# Fitting two helices to the sheet of an Lrp/AsnC regulator

How can a helical protein hold on to a β-sheet? Its backbone hydrogen bonds are mostly spent within its own helices, so side chains must do the work. Here they must cover exposed hydrophobic residues while accommodating nearby charges and the polar backbone of adjoining loops.

The target is an Lrp/AsnC family transcriptional regulator from Thermofilum sp., with this sequence: MKRYVLAFVLANIRTGMEYDVISEVKKIDGVKEAYITYGAWDAIIRVEVSSLSELDKVVTMIRSIQGVEYTTTLVGV

The starting design is an 84-residue minibinder: SENLKYSKEELAREMWEALVSLFKEAKKMSPEEFESEANALVNYFKKYKKYNGDPTVRVAFSLFKQAAKEQLEQLKKEKKKAKQ

Computed backbone of the complex, before any changes:
């Protein structure tokens, strides 16, 4: 039985801030990997946390990074 | 004797890596090409349906499909704007 939540956070990032944003994202506890994709979404971020409450905290921290314009969160169920 | 390449632990990792690669290539594709590639990957990973009892595999596959759908929708939005 799984004891943690897996989620992907997809982000659009202001042009020119991609590396700075990803550098900050990787410092957040619960973020396992983050890639600049430059596709229709600018980044994909893999998050593993102990609860949905912890996921909300991680997403809030990501959205607070200067240069993050829009995110959507896909939660593993 | 070599029907499946990946263990269930490897499978979740391979799905993630395939998704990241697909995302990195998305702008090089039309929405139709992206959908075709995403569907081909979905069909490829369906060969491992014997592992669907494993929550890790099931969750990883579910997220793969959700993420591919989100990327396809975003790509459609961008192509629509590019024609304006």
């Amino acid at each position: 039985m799984k004891r943690y939540v897996l989620a992907f956070v997809l982000a659009n990032i202001r042009t020119g801030m991609e590396y700075d944003v990803i550098s900050e994202v990787k410092k957040i506890d619960g973020v396992k990997e983050a890639y600049i994709t430059y596709g229709a979404w600018d980044a994909i971020i893999r998050v593993e946390v102990s609860s949905l409450s912890e996921l909300d905290k991680v997403v809030t921290m990501i959205r607070s990074i200067q240069g993050v314009e829009y995110t959507t969160t896909l939660v593993g169920v | 004797s070599e029907n499946l390449k990946y263990s269930k632990e490897e499978l979740a990792r391979e799905m993630w890596e395939a998704l990241v690669s697909l995302f990195k290539e998305a702008k090089k594709m039309s929405p139709e090409e992206f959908e075709s590639e995403a569907n081909a990957l979905v069909n490829y990973f369906k060969k491992y349906k014997k592992y669907n009892g494993d929550p890790t595999v099931r969750v990883a596959f579910s997220l793969f499909k959700q993420a591919a759908k989100e990327q396809l929708e975003q790509l459609k939005k961008e192509k629509k704007k590019a024609k304006q």

Every structure and binding outcome here is computed, and none comes from measurement.

The binder meets the target with helices 1 and 3. Each trial makes replacements in the incumbent, the best design so far, and is compared with it.

## Helix 1 around position 23

Trial 1. Is the replacement of Phe23 with Leu tolerated without loss of affinity?

Prediction: No, much affinity is lost. In the incumbent, Phe23 rests against the target's Leu10, Thr37, Trp41 and Ile44. Leucine is also hydrophobic, but it is smaller and lacks a flat ring, so it may fill this patch poorly. The variant has no reliable bound structure in which to check that.

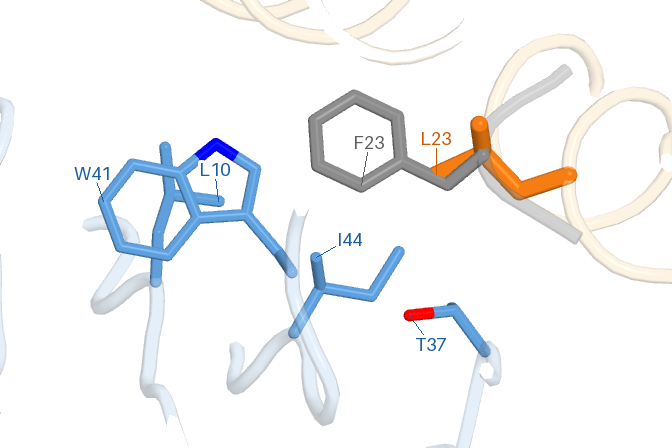
Phe23 to Leu, with the old side chain in gray, the new one in orange and the target's Leu10, Thr37, Trp41 and Ile44 in blue. Here and below, any dashes link polar atoms that lie close in one sampled model; the text goes by what most predictions agree on, which may be fewer bonds.

Trial 2. Which better describes the Phe23 to Ile variant: a stronger binder than the incumbent, or a weaker one?

Prediction: A much weaker one. Again the binder cannot be placed with confidence. Isoleucine branches next to the backbone and may fall short of surfaces the ring reaches. Hydrophobicity alone seems insufficient here.

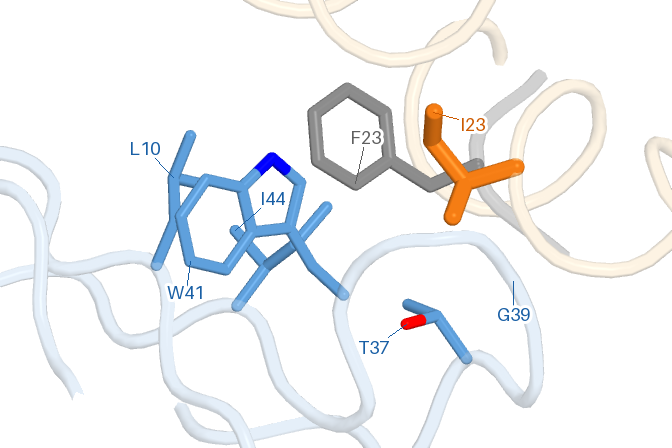
Phe23 to Ile beside the target's Leu10, Thr37, Trp41 and Ile44.

Trial 3. Will the target be bound less tightly after Phe23 to Ile, Lys24 to Phe, Gln66 to Ala and Glu70 to Leu?

Prediction: Yes, far less tightly. In the incumbent, Lys24 lies on the target's Tyr35 and Thr37, Gln66 grazes its Leu74 and Val75, and Glu70 covers its Leu10 and Leu74. No dependable complex emerges. Ile23 is already costly alone, so we learn only that the other three replacements do not rescue it.

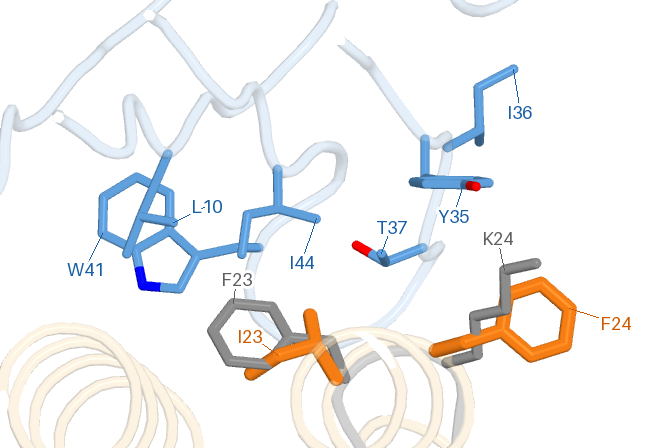
Phe23 to Ile and Lys24 to Phe, laid onto the incumbent's pose near the target's Leu10, Tyr35, Thr37 and Trp41.

Trial 4. Suppose Phe23 to Met were introduced by itself. What would happen to binding?

Prediction: It would probably weaken greatly. The flexible methionine keeps contact with the target's Thr37, Trp41 and Ile44 but misses Leu10. The binder's Lys27 gains a contact with target Tyr38, evidently without compensating. Leaving Leu10 less covered may be part of the cost.

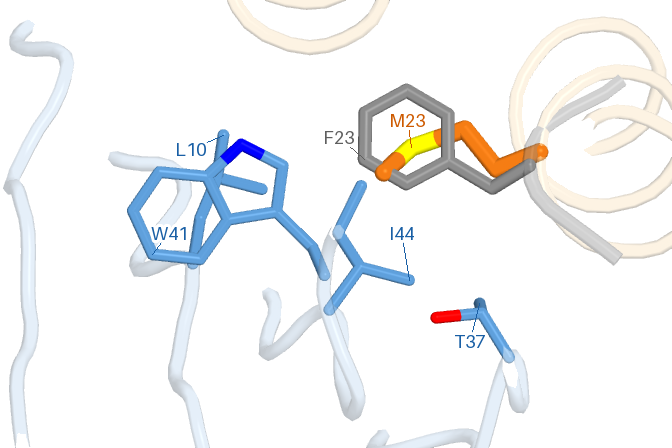
Phe23 to Met among the target's Leu10, Thr37, Trp41 and Ile44.

## Helix 3, the sheet and the target's Trp41 loop

Trial 5. Do Arg13 to Gln, Glu70 to Leu, Gln71 to Lys and Glu78 to Asp together disrupt association with the target?

Prediction: Yes, association is weakened. Position 13 trades a salt bridge with target Glu33 for a hydrogen bond. Positions 70 and 71 both lose hydrogen bonds to target Trp41, and Lys71 bonds to the backbone of target Tyr38 instead. The shorter Asp78 only brushes target Ala40, while the binder's Phe23 loses contact with Trp41. A looser hold on this loop is a plausible cause, though no replacement is isolated.

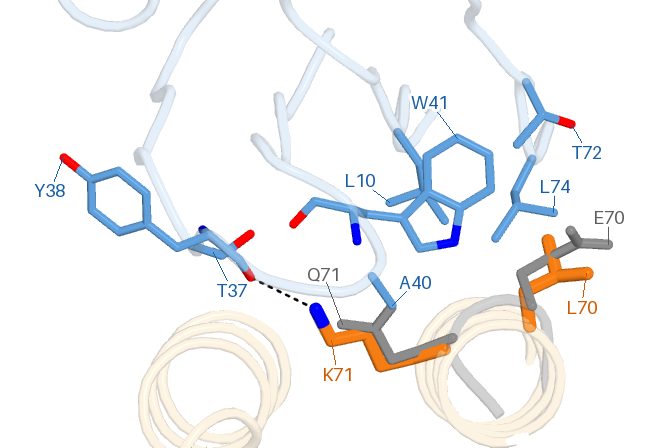
Glu70 to Leu and Gln71 to Lys near the target's Leu10, Tyr38, Ala40, Trp41 and Leu74.

Trial 6. Is the Leu63 to Val variant a stronger binder than the incumbent?

Prediction: No, far weaker. Leu63 nestles among the target's Leu6, Phe8, Leu74, Val75 and Gly76. Valine is a carbon shorter and less suited to a helix. It may leave a gap, although the modelled complex is too uncertain to show one.

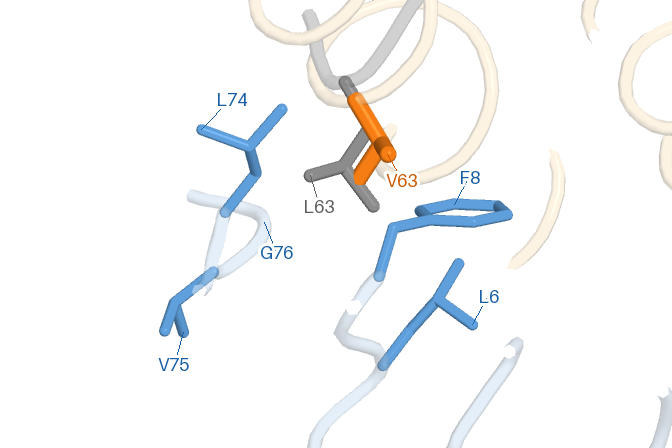
Leu63 to Val beside the target's Leu6, Phe8, Leu74, Val75 and Gly76.

Trial 7. Are Lys24 to Ser, Lys27 to Ile, Glu70 to Tyr and Gln71 to Trp tolerated without loss of affinity?

Prediction: No, affinity falls sharply, and no convincing binding mode remains. The two lysines ordinarily lie along the target's Tyr35, Thr37 and Gly39, and both become shorter. Meanwhile two large rings arrive beside target Trp41, one removing the side chain that bonds to its backbone. Lost reach or crowding could each be responsible.

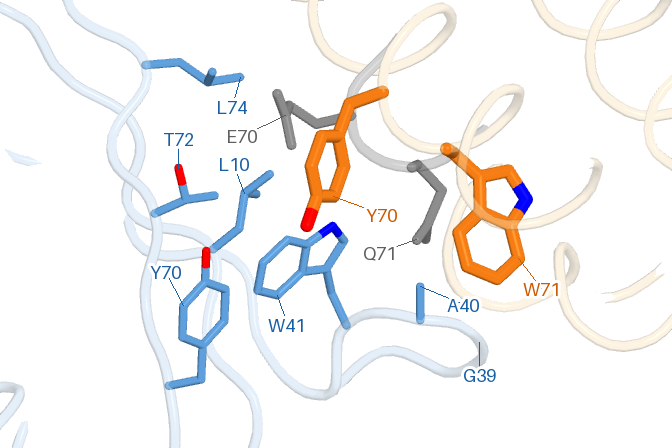
Glu70 to Tyr and Gln71 to Trp near the target's Leu10, Ala40, Trp41 and Leu74.

Trial 8. Does Leu63 to Ile make a stronger binder than the incumbent, or a weaker one?

Prediction: A much weaker one, with no trustworthy placement on the target. Isoleucine has the same atoms as leucine but branches closer to the backbone. The hollow by the target's Leu6, Phe8 and Leu74 therefore seems sensitive to shape as well as size.

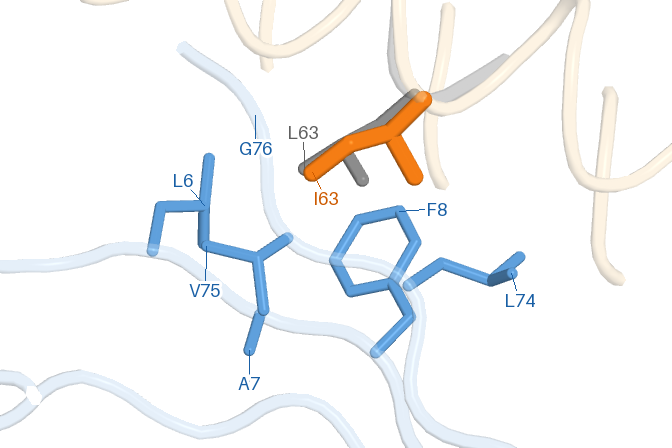
Leu63 to Ile beside the target's Leu6, Phe8, Leu74 and Val75.

Trial 9. Will the target be held less tightly after Val20 to Phe, Lys24 to Tyr, Glu70 to Met and Gln71 to Ile?

Prediction: Yes, much less tightly. Val20 and Lys24 both touch target Tyr35, where two new rings might stack or might collide. Ile71 cannot make glutamine's side-chain hydrogen bond to target Trp41. Without a credible complex, these effects cannot be separated.

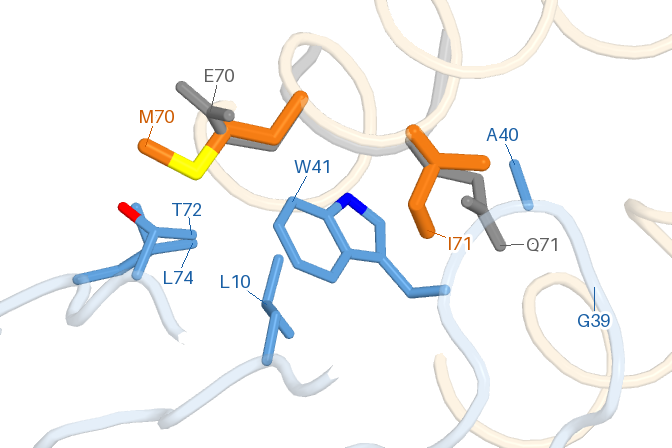
Glu70 to Met and Gln71 to Ile, laid onto the incumbent's pose near the target's Leu10, Ala40, Trp41 and Leu74.

## The middle of the two helices

Trial 10. Suppose Phe23 to Pro were introduced. How would binding respond?

Prediction: It would probably weaken severely. The bound arrangement becomes uncertain. Proline removes the ring that covers the target's Leu10 and Ile44, and its lack of a backbone NH may also distort helix 1.

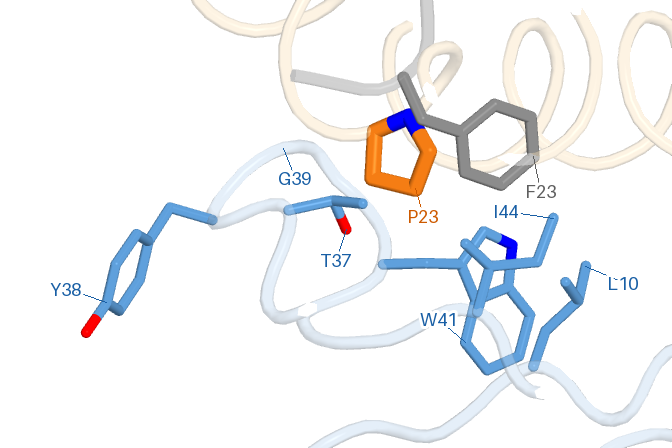
Phe23 to Pro, laid onto the incumbent's pose by the target's Leu10, Thr37, Trp41 and Ile44.

Trial 11. Does Ala67 to Leu disrupt the binder's association with the target?

Prediction: Yes, severely. Ala67 makes only glancing contact with the target's Phe8 and Leu74, which might suggest a space to fill. Yet leucine yields no well-defined complex. The alanine may be what lets helix 3 lie close to the sheet.

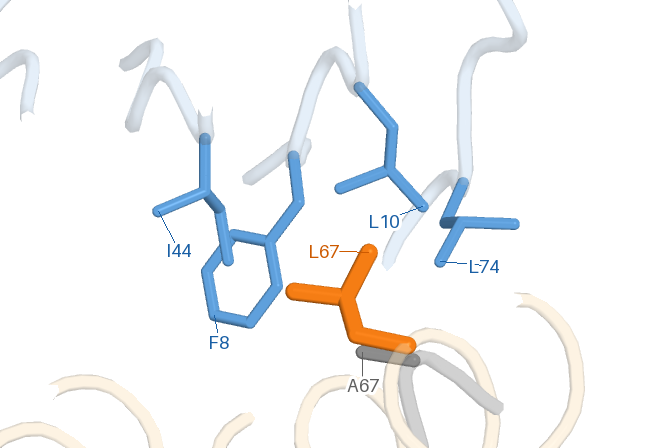
Ala67 to Leu, laid onto the incumbent's pose near the target's Phe8, Leu10, Ile44 and Leu74.

Trial 12. Is the Gln66 to Ile variant a stronger binder than the incumbent?

Prediction: No, much weaker, and its position on the target is unresolved. Gln66 only skims the target's Leu74 and Val75, so its contacts do not explain a loss this large. A rigid, nonpolar branch may sit badly beside the strand's polar backbone.

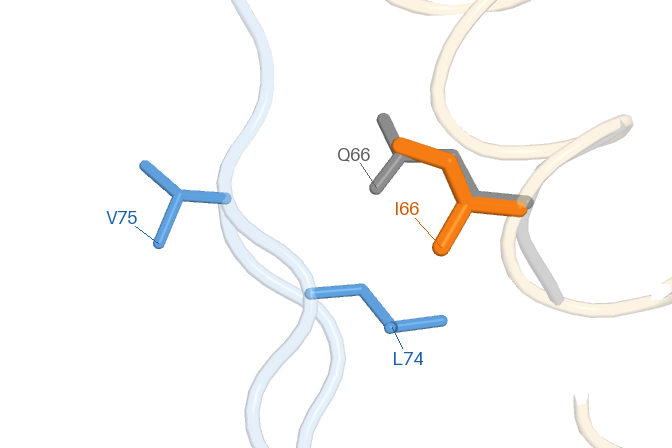
Gln66 to Ile, laid onto the incumbent's pose beside the target's Leu74 and Val75.

Trial 13. Can the binder take Leu19 to Phe, Glu70 to Asp, Gln74 to Met and Glu78 to Leu without losing affinity?

Prediction: No, the loss is large. Leu19 normally fits against the target's Phe8 and Ile44, where a ring may be too bulky. Asp70 has less reach toward target Leu10, and positions 74 and 78 turn nonpolar beside target Ala40. No reliable structure shows which change matters.

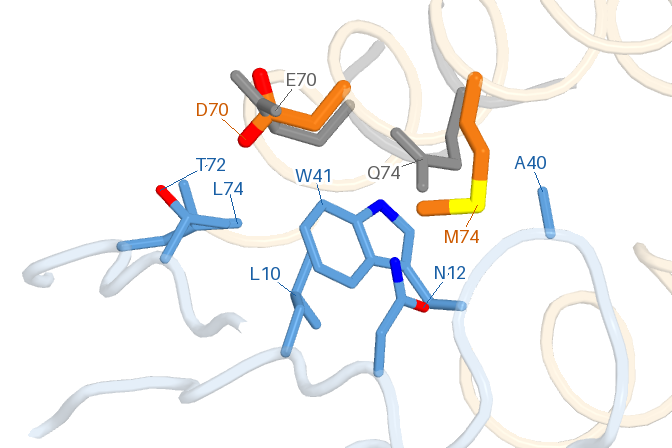
Gln74 to Met and Glu70 to Asp, laid onto the incumbent's pose near the target's Leu10, Ala40, Trp41 and Leu74.

## Along helix 3 from its first turn

Trial 14. Which better describes the Pro55 to Glu variant: stronger than the incumbent, or weaker?

Prediction: Stronger, and it becomes the incumbent. Neither residue touches the target steadily, and the gains appear farther along the binder. Arg58 forms a hydrogen bond to the backbone of target Val77, while Gln66 settles against target Leu74 and bonds to the backbone of Val75. Replacing proline may let helix 3 sit differently. Glutamate might also be drawn toward the target's positively charged N-terminal residues.

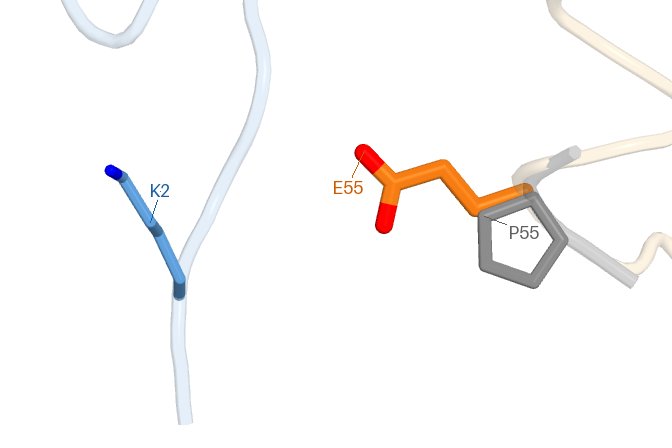
Pro55 to Glu, with the target's Lys2.

Trial 15. With Glu55 in place, will the target be bound less tightly after Phe23 to Met, Ala60 to Glu, Glu70 to Ala and Gln71 to Glu?

Prediction: No, more tightly, and all four replacements are carried forward. Glu60 forms a salt bridge with target Arg46, where alanine had no steady contact, and the binder's Arg13 no longer sits near that like charge. Glu71 lies against the target's Gly39 and Ala40 and bonds to the backbone at both Ala40 and Trp41, a natural role for a carboxylate facing loop NH groups. Ala70 gives up packing on the target's Leu10 and Leu74 but keeps its backbone hydrogen bond to Trp41.

Met23, so costly alone in trial 4, now reaches the target's Leu10, Thr37 and Ile44, though not Trp41. Perhaps the smaller Ala70 makes room, or perhaps the other changes simply outweigh its cost. The credit belongs to the combination.

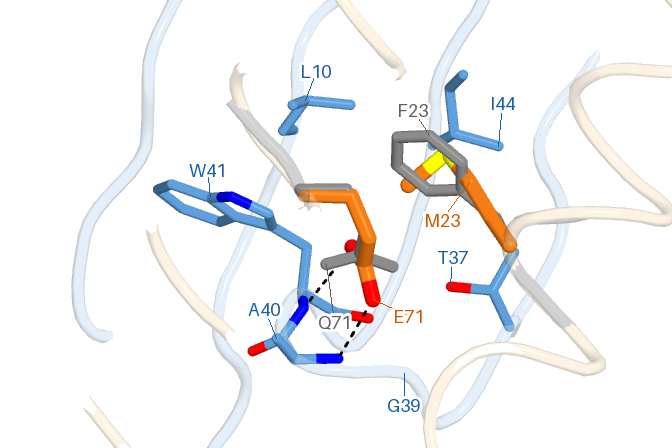
Phe23 to Met and Gln71 to Glu near the target's Leu10, Thr37, Gly39, Ala40, Trp41 and Ile44.

## Across both faces of the interface

Trial 16. Suppose the new incumbent received Leu19 to Ile, Val20 to Ile, Glu55 to Asp and Leu63 to Gln. What would happen to its binding?

Prediction: It would probably weaken greatly, leaving no clear bound arrangement. Gln63 brings a polar amide to the hydrophobic patch around the target's Leu6 and Phe8, making it a natural suspect. However, the isoleucines also reshape surfaces facing the target's Phe8, Ile44 and Tyr35, and Asp55 shortens a residue that now grazes its Met1 and Arg3.

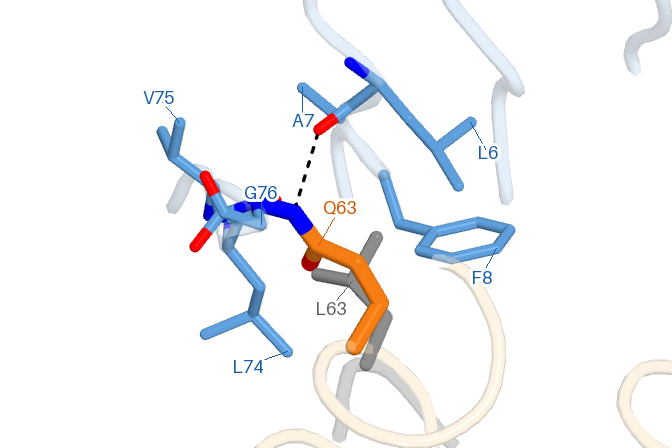
Leu63 to Gln beside the target's Leu6, Phe8, Leu74 and Val75.

Trial 17. Do Leu19 to Phe, Lys27 to Met, Glu71 to Lys and Leu75 to Met disrupt association with the target?

Prediction: Yes, strongly. Phe19 keeps target Ile44 but loses Phe8, and the binder's Met23 loses both Leu10 and Ile44, suggesting that the ring displaces helix 1. Met27 leaves target Gly39 and just brushes Tyr38. Lys71 reverses the charge and trades its backbone hydrogen bond at target Ala40 for one at Tyr38, while Met75 still touches Ala40. Poorer hydrophobic packing and the altered loop contact may both contribute.

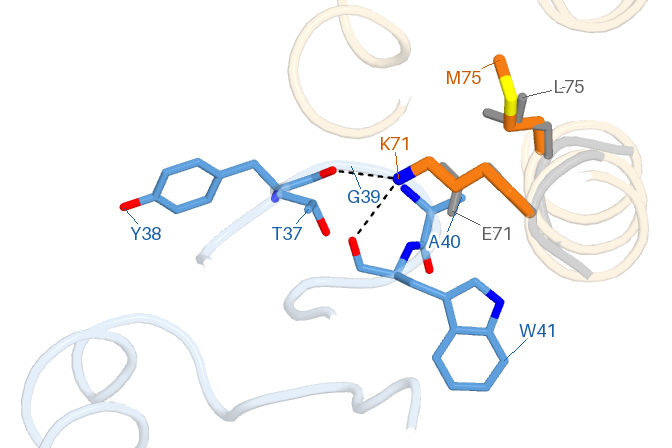
Glu71 to Lys and Leu75 to Met near the target's Tyr38, Gly39, Ala40 and Trp41.

Trial 18. Is the variant with Lys24 to Gln, Leu63 to Met, Glu71 to Asp and Glu78 to Gln a stronger binder than the incumbent?

Prediction: No, weaker. Gln24 gains a hydrogen bond to the backbone of target Ile36, Met63 keeps most of leucine's neighbours but trades target Leu6 for Ala7, and Gln78 stays on target Ala40. The shorter Asp71 loses both hydrogen bonds to the loop, and the binder's Met23 again slips off target Leu10. These losses plausibly outweigh the new contacts.

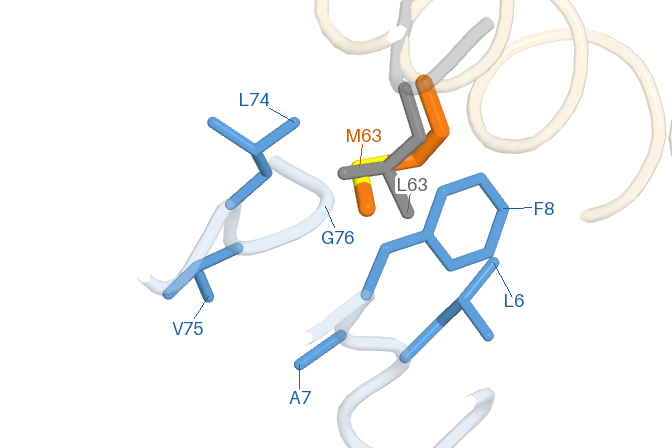
Leu63 to Met among the target's Leu6, Ala7, Phe8, Leu74 and Val75.

## What this target wants from a binder

The best design is the one from trial 15, which carries Phe23 to Met, Pro55 to Glu, Ala60 to Glu, Glu70 to Ala and Gln71 to Glu. Its interface is modelled with confidence, and it is predicted to bind more tightly than the starting design.

Its sequence is: SENLKYSKEELAREMWEALVSLMKEAKKMSPEEFESEANALVNYFKKYKKYNGDETVRVEFSLFKQAAKAELEQLKKEKKKAKQ

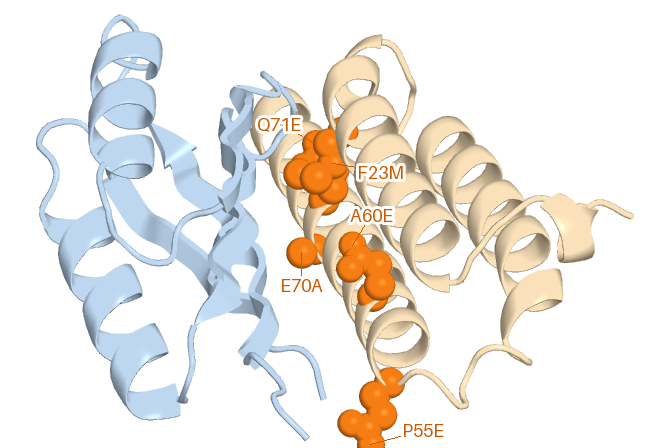
The whole final complex, with the target in pale blue, the binder in pale orange and the side chains that differ from the start as orange spheres.

The predictions favor a closely fitted hydrophobic centre. The binder's Trp16, never varied, and Leu19 cover the target's Phe8 and Ile44, while Leu63 fits among its Leu6, Phe8 and Leu74, with a small Ala67 nearby. Position 23 appears to need enough reach to cover target Leu10. Phenylalanine provides it, and methionine is favored only in the final combination.

Around that centre, the predictions favor well-placed polar side chains. The binder's Arg13 pairs with target Glu33, Glu60 pairs with target Arg46, and Glu71 reaches the backbone of the target's Ala40 and Trp41. Glutamate is preferred to proline at position 55, and glutamine to isoleucine at 66.

They disfavor Leu, Ile or Pro at binder position 23, Val or Ile at 63, and leucine's bulk at 67. Phe19, Gln63, Lys71 and Asp71 also look risky, although they appear only in combinations. On this target, added hydrophobic bulk is not expected to make up for a poorer fit.